User: The target is the tyrosine recombinase XerC from Chloroflexota, and the binder is a 92-residue minibinder.

Target: METPNTDQPRSEAQPLIAEYERTLRTTRALSDATVRNYVADLAPFQQYLDGQSCPLGSDAKELRDFVRRNGETNVSREYRSLVRDYVAWLLERRAVESGRAAGNRGHSRASVHRMLASLRSFMRYLIERGFLPDAPLWRPRSTLMGRLTPKLERRLPDLVSVAEATRLVEAPSRSDDGENRLRDAALLELLYGCGLRVSEAANLDRENVSLEERTVRVWGKGAKERQTPLGAKAKNALKAYLNSENTPDDKRGPLFRNARGERLGARSIQRIVRNYAKRSGLREDVHPHTLRHSYATHLLNGGADLRIVQELLGHSTPSATQVYTHVSQQEARRVYLAAHPLAHAPAPEHQDSE

Starting design: SDSNRFLLRSWDKGVELVRKFGSHEAPPELAEEFEEIRLNFNHAAADMELAIEELEDSDDPERRARLRRKIEGLKEILRDLQSAAQEVIDQL

Here is the predicted structure of the unmutated complex.
């Protein structure tokens, strides 16, 4: 019986990276997952250095020479140049490599931030080993954020994760026992996909939805109208619901109806959300405000500017200063499609109107 | 309400700080630190605005009490983030 070949193809191990990784695990006692992330997020810097013909070796000699390549007396200026050039390189690769892939591909702003954090950790390690000269740039980032981190981490979020939100909105489609599976799927997809208030969802009429334009007209607090983008996932759920044999073809009537054919009320919507959350193994206190809050947070995490998130939420009271930063509907749609986790179906459509 | 006024003042201050930072040519390390502060400010501001909205819609005394505590915690976080942003600007 032949044994599998357990020898991996020879690769040029980076002995300095391996020792750095060992130090993270043992001396700093970081978890395996944290160590993997630190090392993985350092890979672009290794690629950058390869392009500069700057091997790390076992002692960072070439990196030390590369750092001083401009002949500056003040090593801090040389380090700032290194960071500037590396960030520029990352942004060029972001433009080339981001392509049309949905989600978290390429060098987003958040990815660049993680990669710089990994670089700081590695440079700090090299300085502590005596391989590189010290400079203020590499010392721990401002103690200001360090003092705030415990408060930020203990903030009590009333949120669900993207995975939990996805599980919730997909729950009606996986259920065999609901007469209203298509309605409930469309409802949940709108609550999370458009960030609607429960009252707004209850008050939707069929004419407020345009599958062709991929928009929903929403009348919010104070009779203020907004148009919210409709992502691919929510559009598909609405299309299935509206094409159902049991869905009335009344454009002026309620979008969502109860068993009597009447407008589905806010209390019923709250019950529907709670019931599917329970069936999905989520906390019992998940409710429509939880989805609306998660919508806002997930857009911000996806890179949406706060002003755009506020516009999408229908928040109507900007400061006097904010009046002069009006957001066009076209810009809001573009940012939404780039930032919302469920904006694209598994076989995404190209967004040529943005 | 008092919480809405606090949020509006925090917004105005945040806009002022962004404008002030943008009027300087910042080293990349300070620009990254300011960006991290800005992102956390945006999350806290959004959280607070939504908590105020939920408080206005709730009549359950226990939920209202939880939301009030959350709002007070977010006020403190917003103040601390504003101070952190100013300290970054002061290094320019």
């Amino acid at each position: 019986m032949e044994t599998p070949n357990t020898d991996q193809p020879r690769s040029e191990a980076q002995p300095l990276i391996a020792e750095y990784e060992r130090t993270l695990r043992t001396t700093r006692a970081l978890s395996d997952a944290t160590v993997r992330n630190y090392v993985a997020d350092l890979a672009p810097f290794q690629q950058y250095l390869d392009g500069q013909s700057c091997p790390l070796g076992s002692d960072a000699k070439e990196l030390r020479d590369f750092v001083r390549r401009n002949g500056e007396t003040n090593v801090s200026r040389e380090y700032r140049s290194l960071v500037r050039d590396y960030v520029a390189w990352l942004l060029e690769r972001r433009a080339v490599e981001s392509g049309r892939a949905a989600g978290n591909r390429g060098h987003s702003r958040a990815s660049v931030h993680r990669m710089l954090a990994s670089l700081r950790s590695f440079m700090r390690y090299l300085i502590e080993r005596g391989f590189l000269p010290d400079a203020p740039l590499w010392r721990p980032r401002s103690t200001l954020m360090g003092r705030l981190t415990p408060k930020l981490e203990r903030r009590l979020p009333d949120l669900v994760s993207v995975a939990e939100a996805t599980r919730l909105v997909e729950a009606p489609s996986r259920s065999d026992d609901g007469e209203n599976r298509l309605r409930d799927a469309a409802l949940l997809e709108l609550l999370y996909g458009c960030g609607l208030r429960v009252s707004e969802a209850a008050n939707l009429d069929r004419e407020n939805v345009s599958l062709e334009e991929r928009t929903v007209r929403v009348w919010g607090k104070g009779a203020k109208e907004r148009q919210t983008p409709l992502g691919a996932k929510a559009k598909n759920a609405l299309k299935a619901y509206l094409n159902s044999e049991n869905t009335p073809d009344d454009k002026r009537g309620p979008l969502f109806r109860n068993a009597r054919g009447e407008r589905l009320g806010a209390r019923s919507i709250q019950r529907i959300v709670r019931n599917y959350a329970k069936r999905s193994g989520l906390r019992e206190d998940v409710h429509p405000h939880t989805l609306r809050h998660s919508y806002a947070t997930h857009l911000l995490n996806g890179g949406a500017d706060l002003r755009i998130v506020q516009e999408l939420l229908g928040h109507s009271t900007p400061s006097a200063t904010q009046v002069y930063t009006h957001v066009s509907q076209q810009e809001a749609r573009r940012v939404y499609l780039a930032a919302h986790p469920l904006a694209h179906a598994p076989a995404p459509e190209h967004q040529d109107s943005e | 309400s008092d919480s809405n006024r606090f949020l509006l003042r925090s917004w105005d201050k945040g806009v002022e700080l962004v404008r002030k930072f943008g009027s300087h040519e910042a080293p990349p390390e300070l620009a990254e630190e300011f960006e991290e502060i800005r992102l956390n400010f945006n999350h806290a501001a959004a959280d607070m605005e939504l908590a105020i909205e939920e408080l206005e819609d709730s009549d359950d005394p226990e939920r209202r009490a939880r939301l009030r505590r959350k709002i007070e915690g977010l006020k403190e976080i917003l103040r601390d983030l504003q101070s952190a942003a100013q300290e970054v600007i002061d290094q320019l």

How does it sit?

Reply: All structures and outcomes here are computed, with none measured in an assay. The binder's second helix lies along the target's 289–315 stretch, mixing hydrophobic contacts with hydrogen bonds and salt bridges. Its third helix runs beside target Leu144, Leu148 and Leu152, while its first reaches Leu306 and Pro318.

User: In the third helix, binder Ile77 touches target Leu152. What does I77L do?

Reply: The design is neither a better nor a poorer predicted binder. The binder moves, but leucine still meets Leu152, suggesting either hydrophobic shape serves. The starting sequence remains the working design.

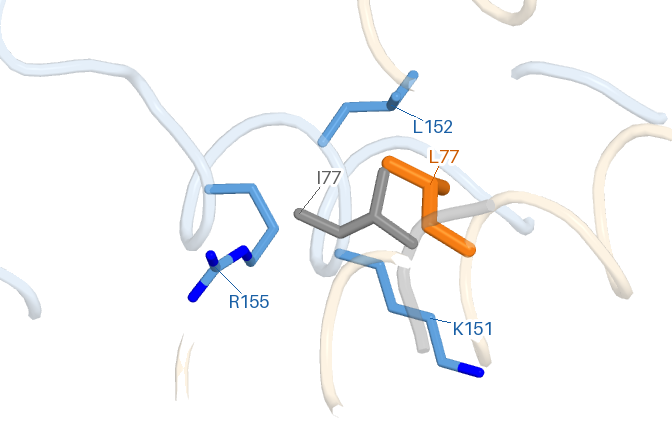
I77L near target Lys151, Leu152 and Arg155, with the old side chain gray, the new one orange and target residues blue. In every panel, a dashed line is a polar contact in that particular model; the text goes by what most predictions agree on, which may be fewer bonds.

User: What about E29M with R38Y? Binder Glu29 has no stable target contact, and Arg38 forms a salt bridge with target Asp305.

Reply: This is a much poorer predicted binder. Neither new residue engages the target. Losing the salt bridge is a plausible cause, though the paired mutations prevent assigning blame.

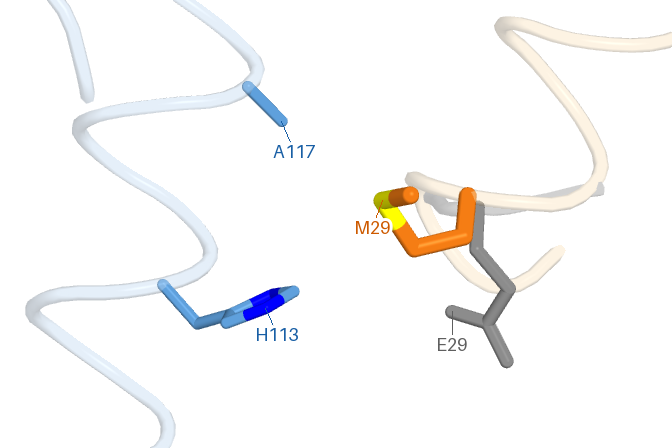
E29M near target His113 and Ala117, with the old binder overlaid on the new pose.

User: Binder Leu8, in the first helix, rests against target Pro318. How does L8Q fare?

Reply: Predicted binding is about the same. Glutamine only grazes target Thr317, so the hydrophobic contact with proline seems dispensable. The mutation is not kept.

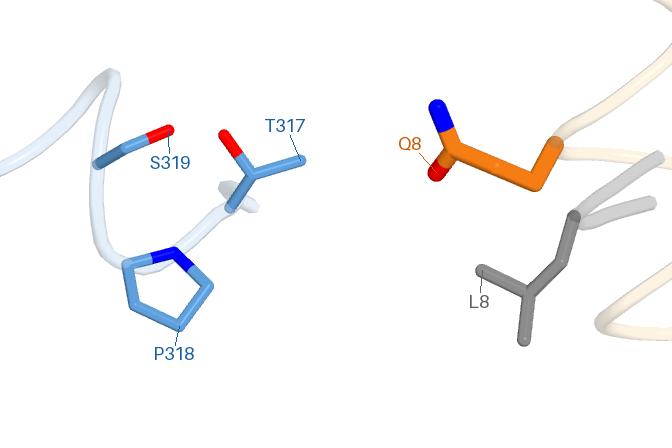
L8Q beside target Thr317, Pro318 and Ser319.

User: And A84G, where the third-helix alanine meets target Leu144?

Reply: That makes a poorer predicted binder. Glycine loses the contact, and the repositioned binder also lets go of target Ser142. Removing the methyl group probably costs both packing and helix stability.

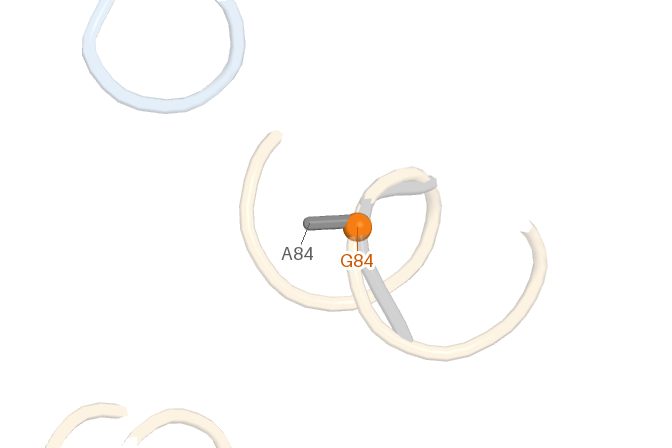
A84G, with the old binder overlaid on the new pose and no target residue close enough to draw.

User: Next come E32S and E87L. Binder Glu32 holds no lasting contact, while Glu87 touches target Leu144 and pairs with Arg147.

Reply: Together they give a poorer predicted binder. Ser32 makes no contact either, and in the altered arrangement Leu87 meets target Tyr38, Ala117 and Ser118. The lost charge pair may matter, but neither mutation is tested alone.

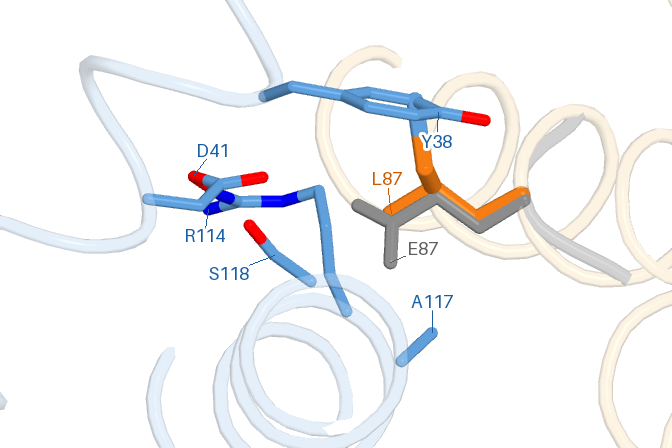
E87L near target Tyr38, Ala117 and Ser118, with the old binder overlaid on the new pose.

User: Binder Leu50 nestles among target Arg292, His293, Leu313 and His315, and Glu56 pairs with Lys221. What happens with L50A and E56Q?

Reply: The result is a far poorer predicted binder. Its placement is too uncertain to read new contacts. Alanine presumably leaves a gap and glutamine gives up a salt bridge, but their shares cannot be separated.

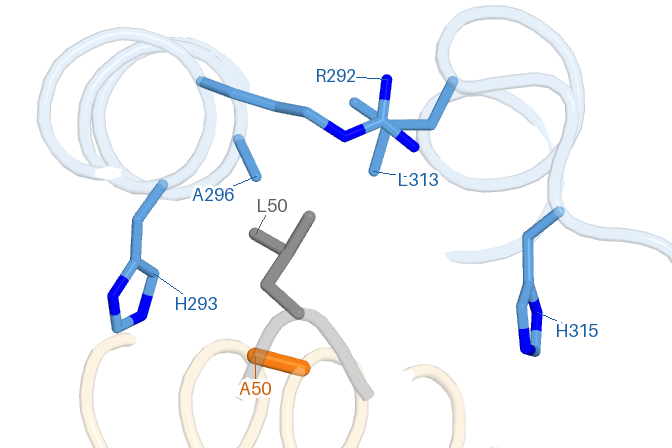
L50A among target Arg292, His293, Leu313 and His315.

User: Binder Glu33 hydrogen-bonds to target Ser142. Does E33Q change anything?

Reply: It is an equally good predicted binder, more or less. Glutamine touches Ser142 without the hydrogen bond, which therefore appears to add little. The working design is still the original.

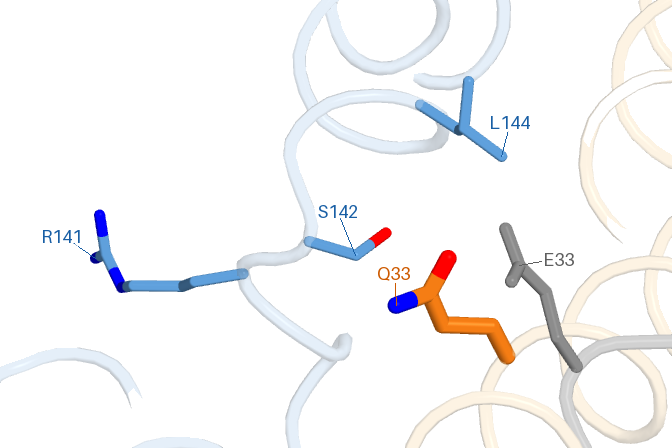
E33Q beside target Arg141, Ser142 and Leu144.

User: Binder Ala46, in the second helix, just brushes target Leu300 and Leu306. What about A46I?

Reply: This is a better predicted binder, and it becomes the working design. The binder settles differently, with isoleucine pressed against both leucines. The larger side chain likely fills hydrophobic space that alanine leaves open.

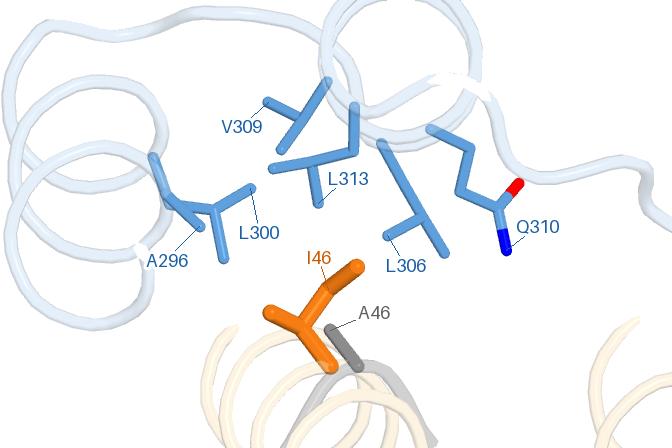
A46I facing target Leu300, Leu306, Val309 and Leu313.

User: Now A26L with L81I? Binder Ala26 is in a loop with no regular target contact, and Leu81 touches target Met145 and Leu148.

Reply: Predicted binding hardly differs from the working design's, so neither is kept. Neither new residue holds a contact, which suggests Leu81's packing is not essential here.

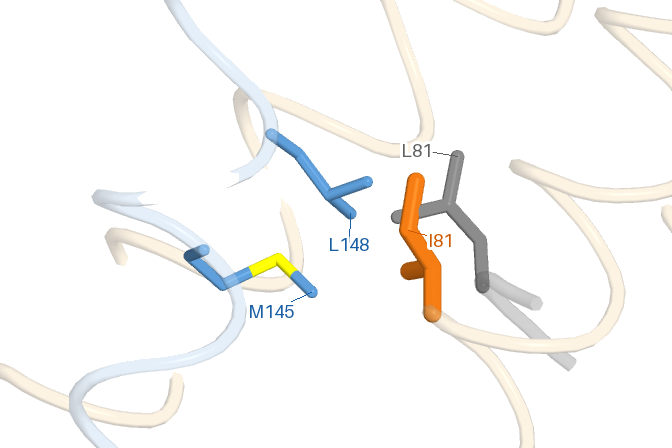
L81I near target Met145 and Leu148.

User: Binder Asp47 forms a salt bridge with target Arg155 and a hydrogen bond with His293. What does D47Y do?

Reply: It yields a much poorer predicted binder. Tyrosine touches target Leu156 instead, and the binder is displaced. A bulky neutral ring probably cannot replace a compact carboxylate between those polar partners.

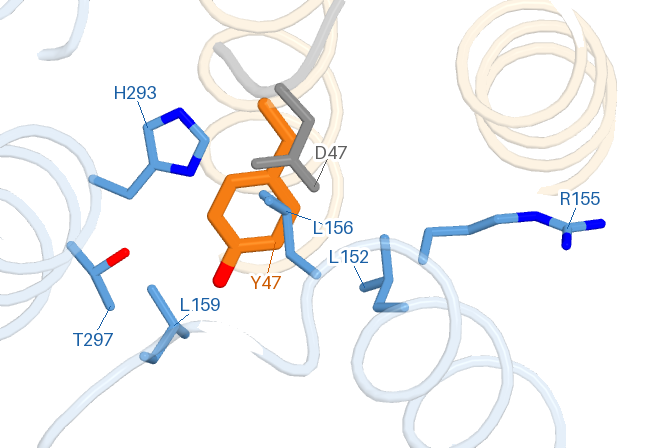
D47Y near target Arg155, Leu156 and His293.

User: And N42Y? That second-helix asparagine lies against target Leu306.

Reply: The design comes out a poorer predicted binder. Tyrosine reaches both Leu300 and Leu306, so lost packing there is not the explanation. The binder does reorient, perhaps to accommodate the ring.

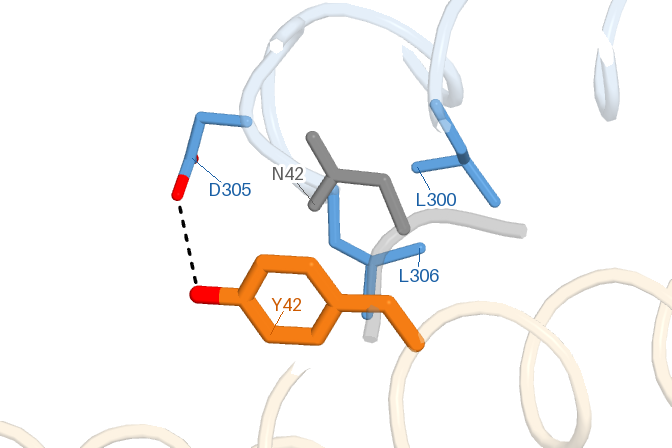
N42Y beside target Leu300, Asp305 and Leu306.

User: What if E33Q is combined with R66I? Binder Glu33 now simply touches target Ser142, and third-helix Arg66 has no consistent partner on the target.

Reply: As a predicted binder, it roughly matches the working design. Despite some movement, Gln33 stays against Ser142 and Ile66 makes no contact, so both positions seem tolerant. Neither mutation carries forward.

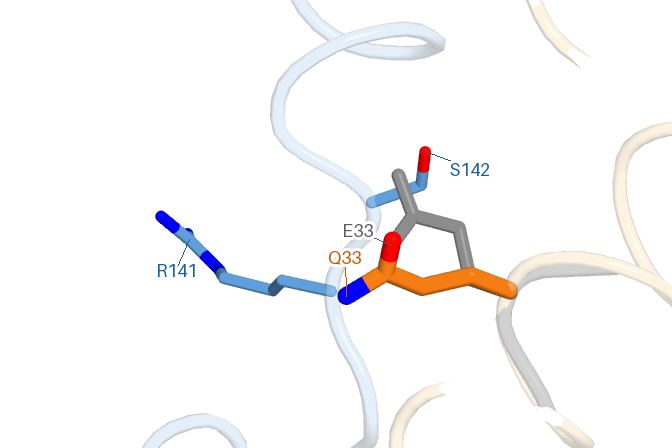
E33Q near target Arg141 and Ser142, with the old binder overlaid on the new pose.

User: How about E29Y, at the binder glutamate that doesn't engage the target?

Reply: Predicted binding is essentially unchanged, and the working design stays. The binder adjusts and tyrosine skims target Arg141, probably too lightly to help.

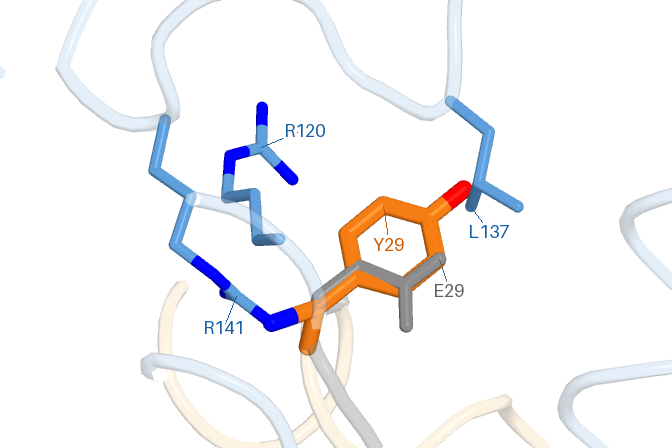
E29Y near target Arg120, Leu137 and Arg141, with the old binder overlaid on the new pose.

User: Consider N42S with E49R. Binder Asn42 touches target Leu306, and Glu49 hydrogen-bonds to Gln310 and His315.

Reply: The pair makes a better predicted binder, and both join A46I in the working design. Ser42 touches target Leu300. Arg49 lies against Leu313 and hydrogen-bonds to Gln310 and to the backbone of Gln310 and Gly314. Those bonds may outweigh repulsion from nearby target Arg197 and Arg292, although serine could also contribute.

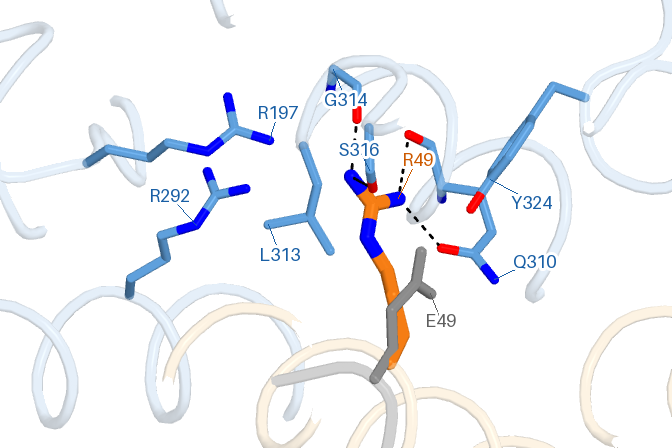
E49R among target Arg197, Arg292, Gln310, Leu313 and Gly314.

User: Binder Trp11, in the first helix, rests on target Leu306 and Arg307. What comes of W11D?

Reply: A poorer predicted binder results. Aspartate keeps no contact, and as the binder moves, Ile77 also loses target Leu152. The broad ring likely provides packing that a short acid cannot, even near an arginine.

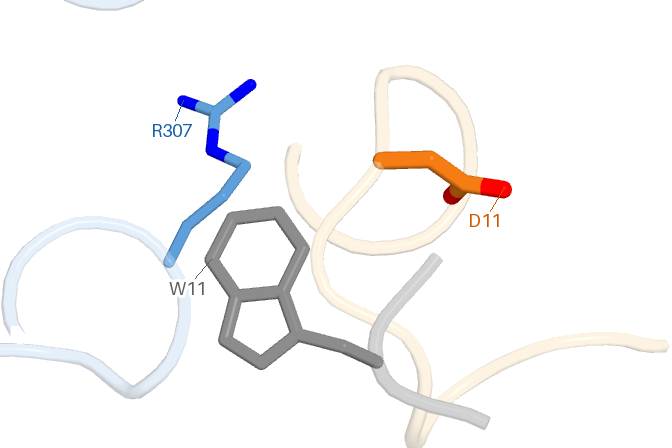
W11D near target Arg307.

User: Which design is best overall?

Reply: The one carrying N42S, A46I and E49R. It is a better predicted binder than the start, and its interface is modelled with confidence.

Final design: SDSNRFLLRSWDKGVELVRKFGSHEAPPELAEEFEEIRLNFSHAAIDMRLAIEELEDSDDPERRARLRRKIEGLKEILRDLQSAAQEVIDQL

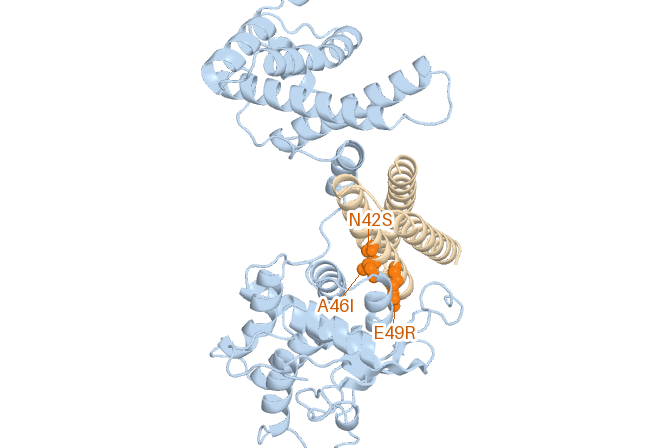
The final complex, with the target pale blue, the binder pale orange and the side chains changed from the start as orange spheres.

User: So what does this target want from a binder?

Reply: The predictions favor a second helix with a branched hydrophobic residue at binder position 46, against target Leu300, Leu306 and Val309, and aspartate at 47, facing Arg155 and His293. They also favor Trp11's large ring over Leu306 and Arg307, and alanine over glycine at 84.

Evidence from paired mutations is less certain. It supports serine at 42 with arginine at 49, and keeping Arg38, Leu50, Glu56 and Glu87. Binder positions 8, 33 and 77 tolerate the replacements tried.

The predictions argue against tyrosine at 42 or 47 and a short acid at 11. Extra hydrophobic bulk looks useful where it fills space against the target's hydrophobic side chains, and risky where it replaces a salt bridge.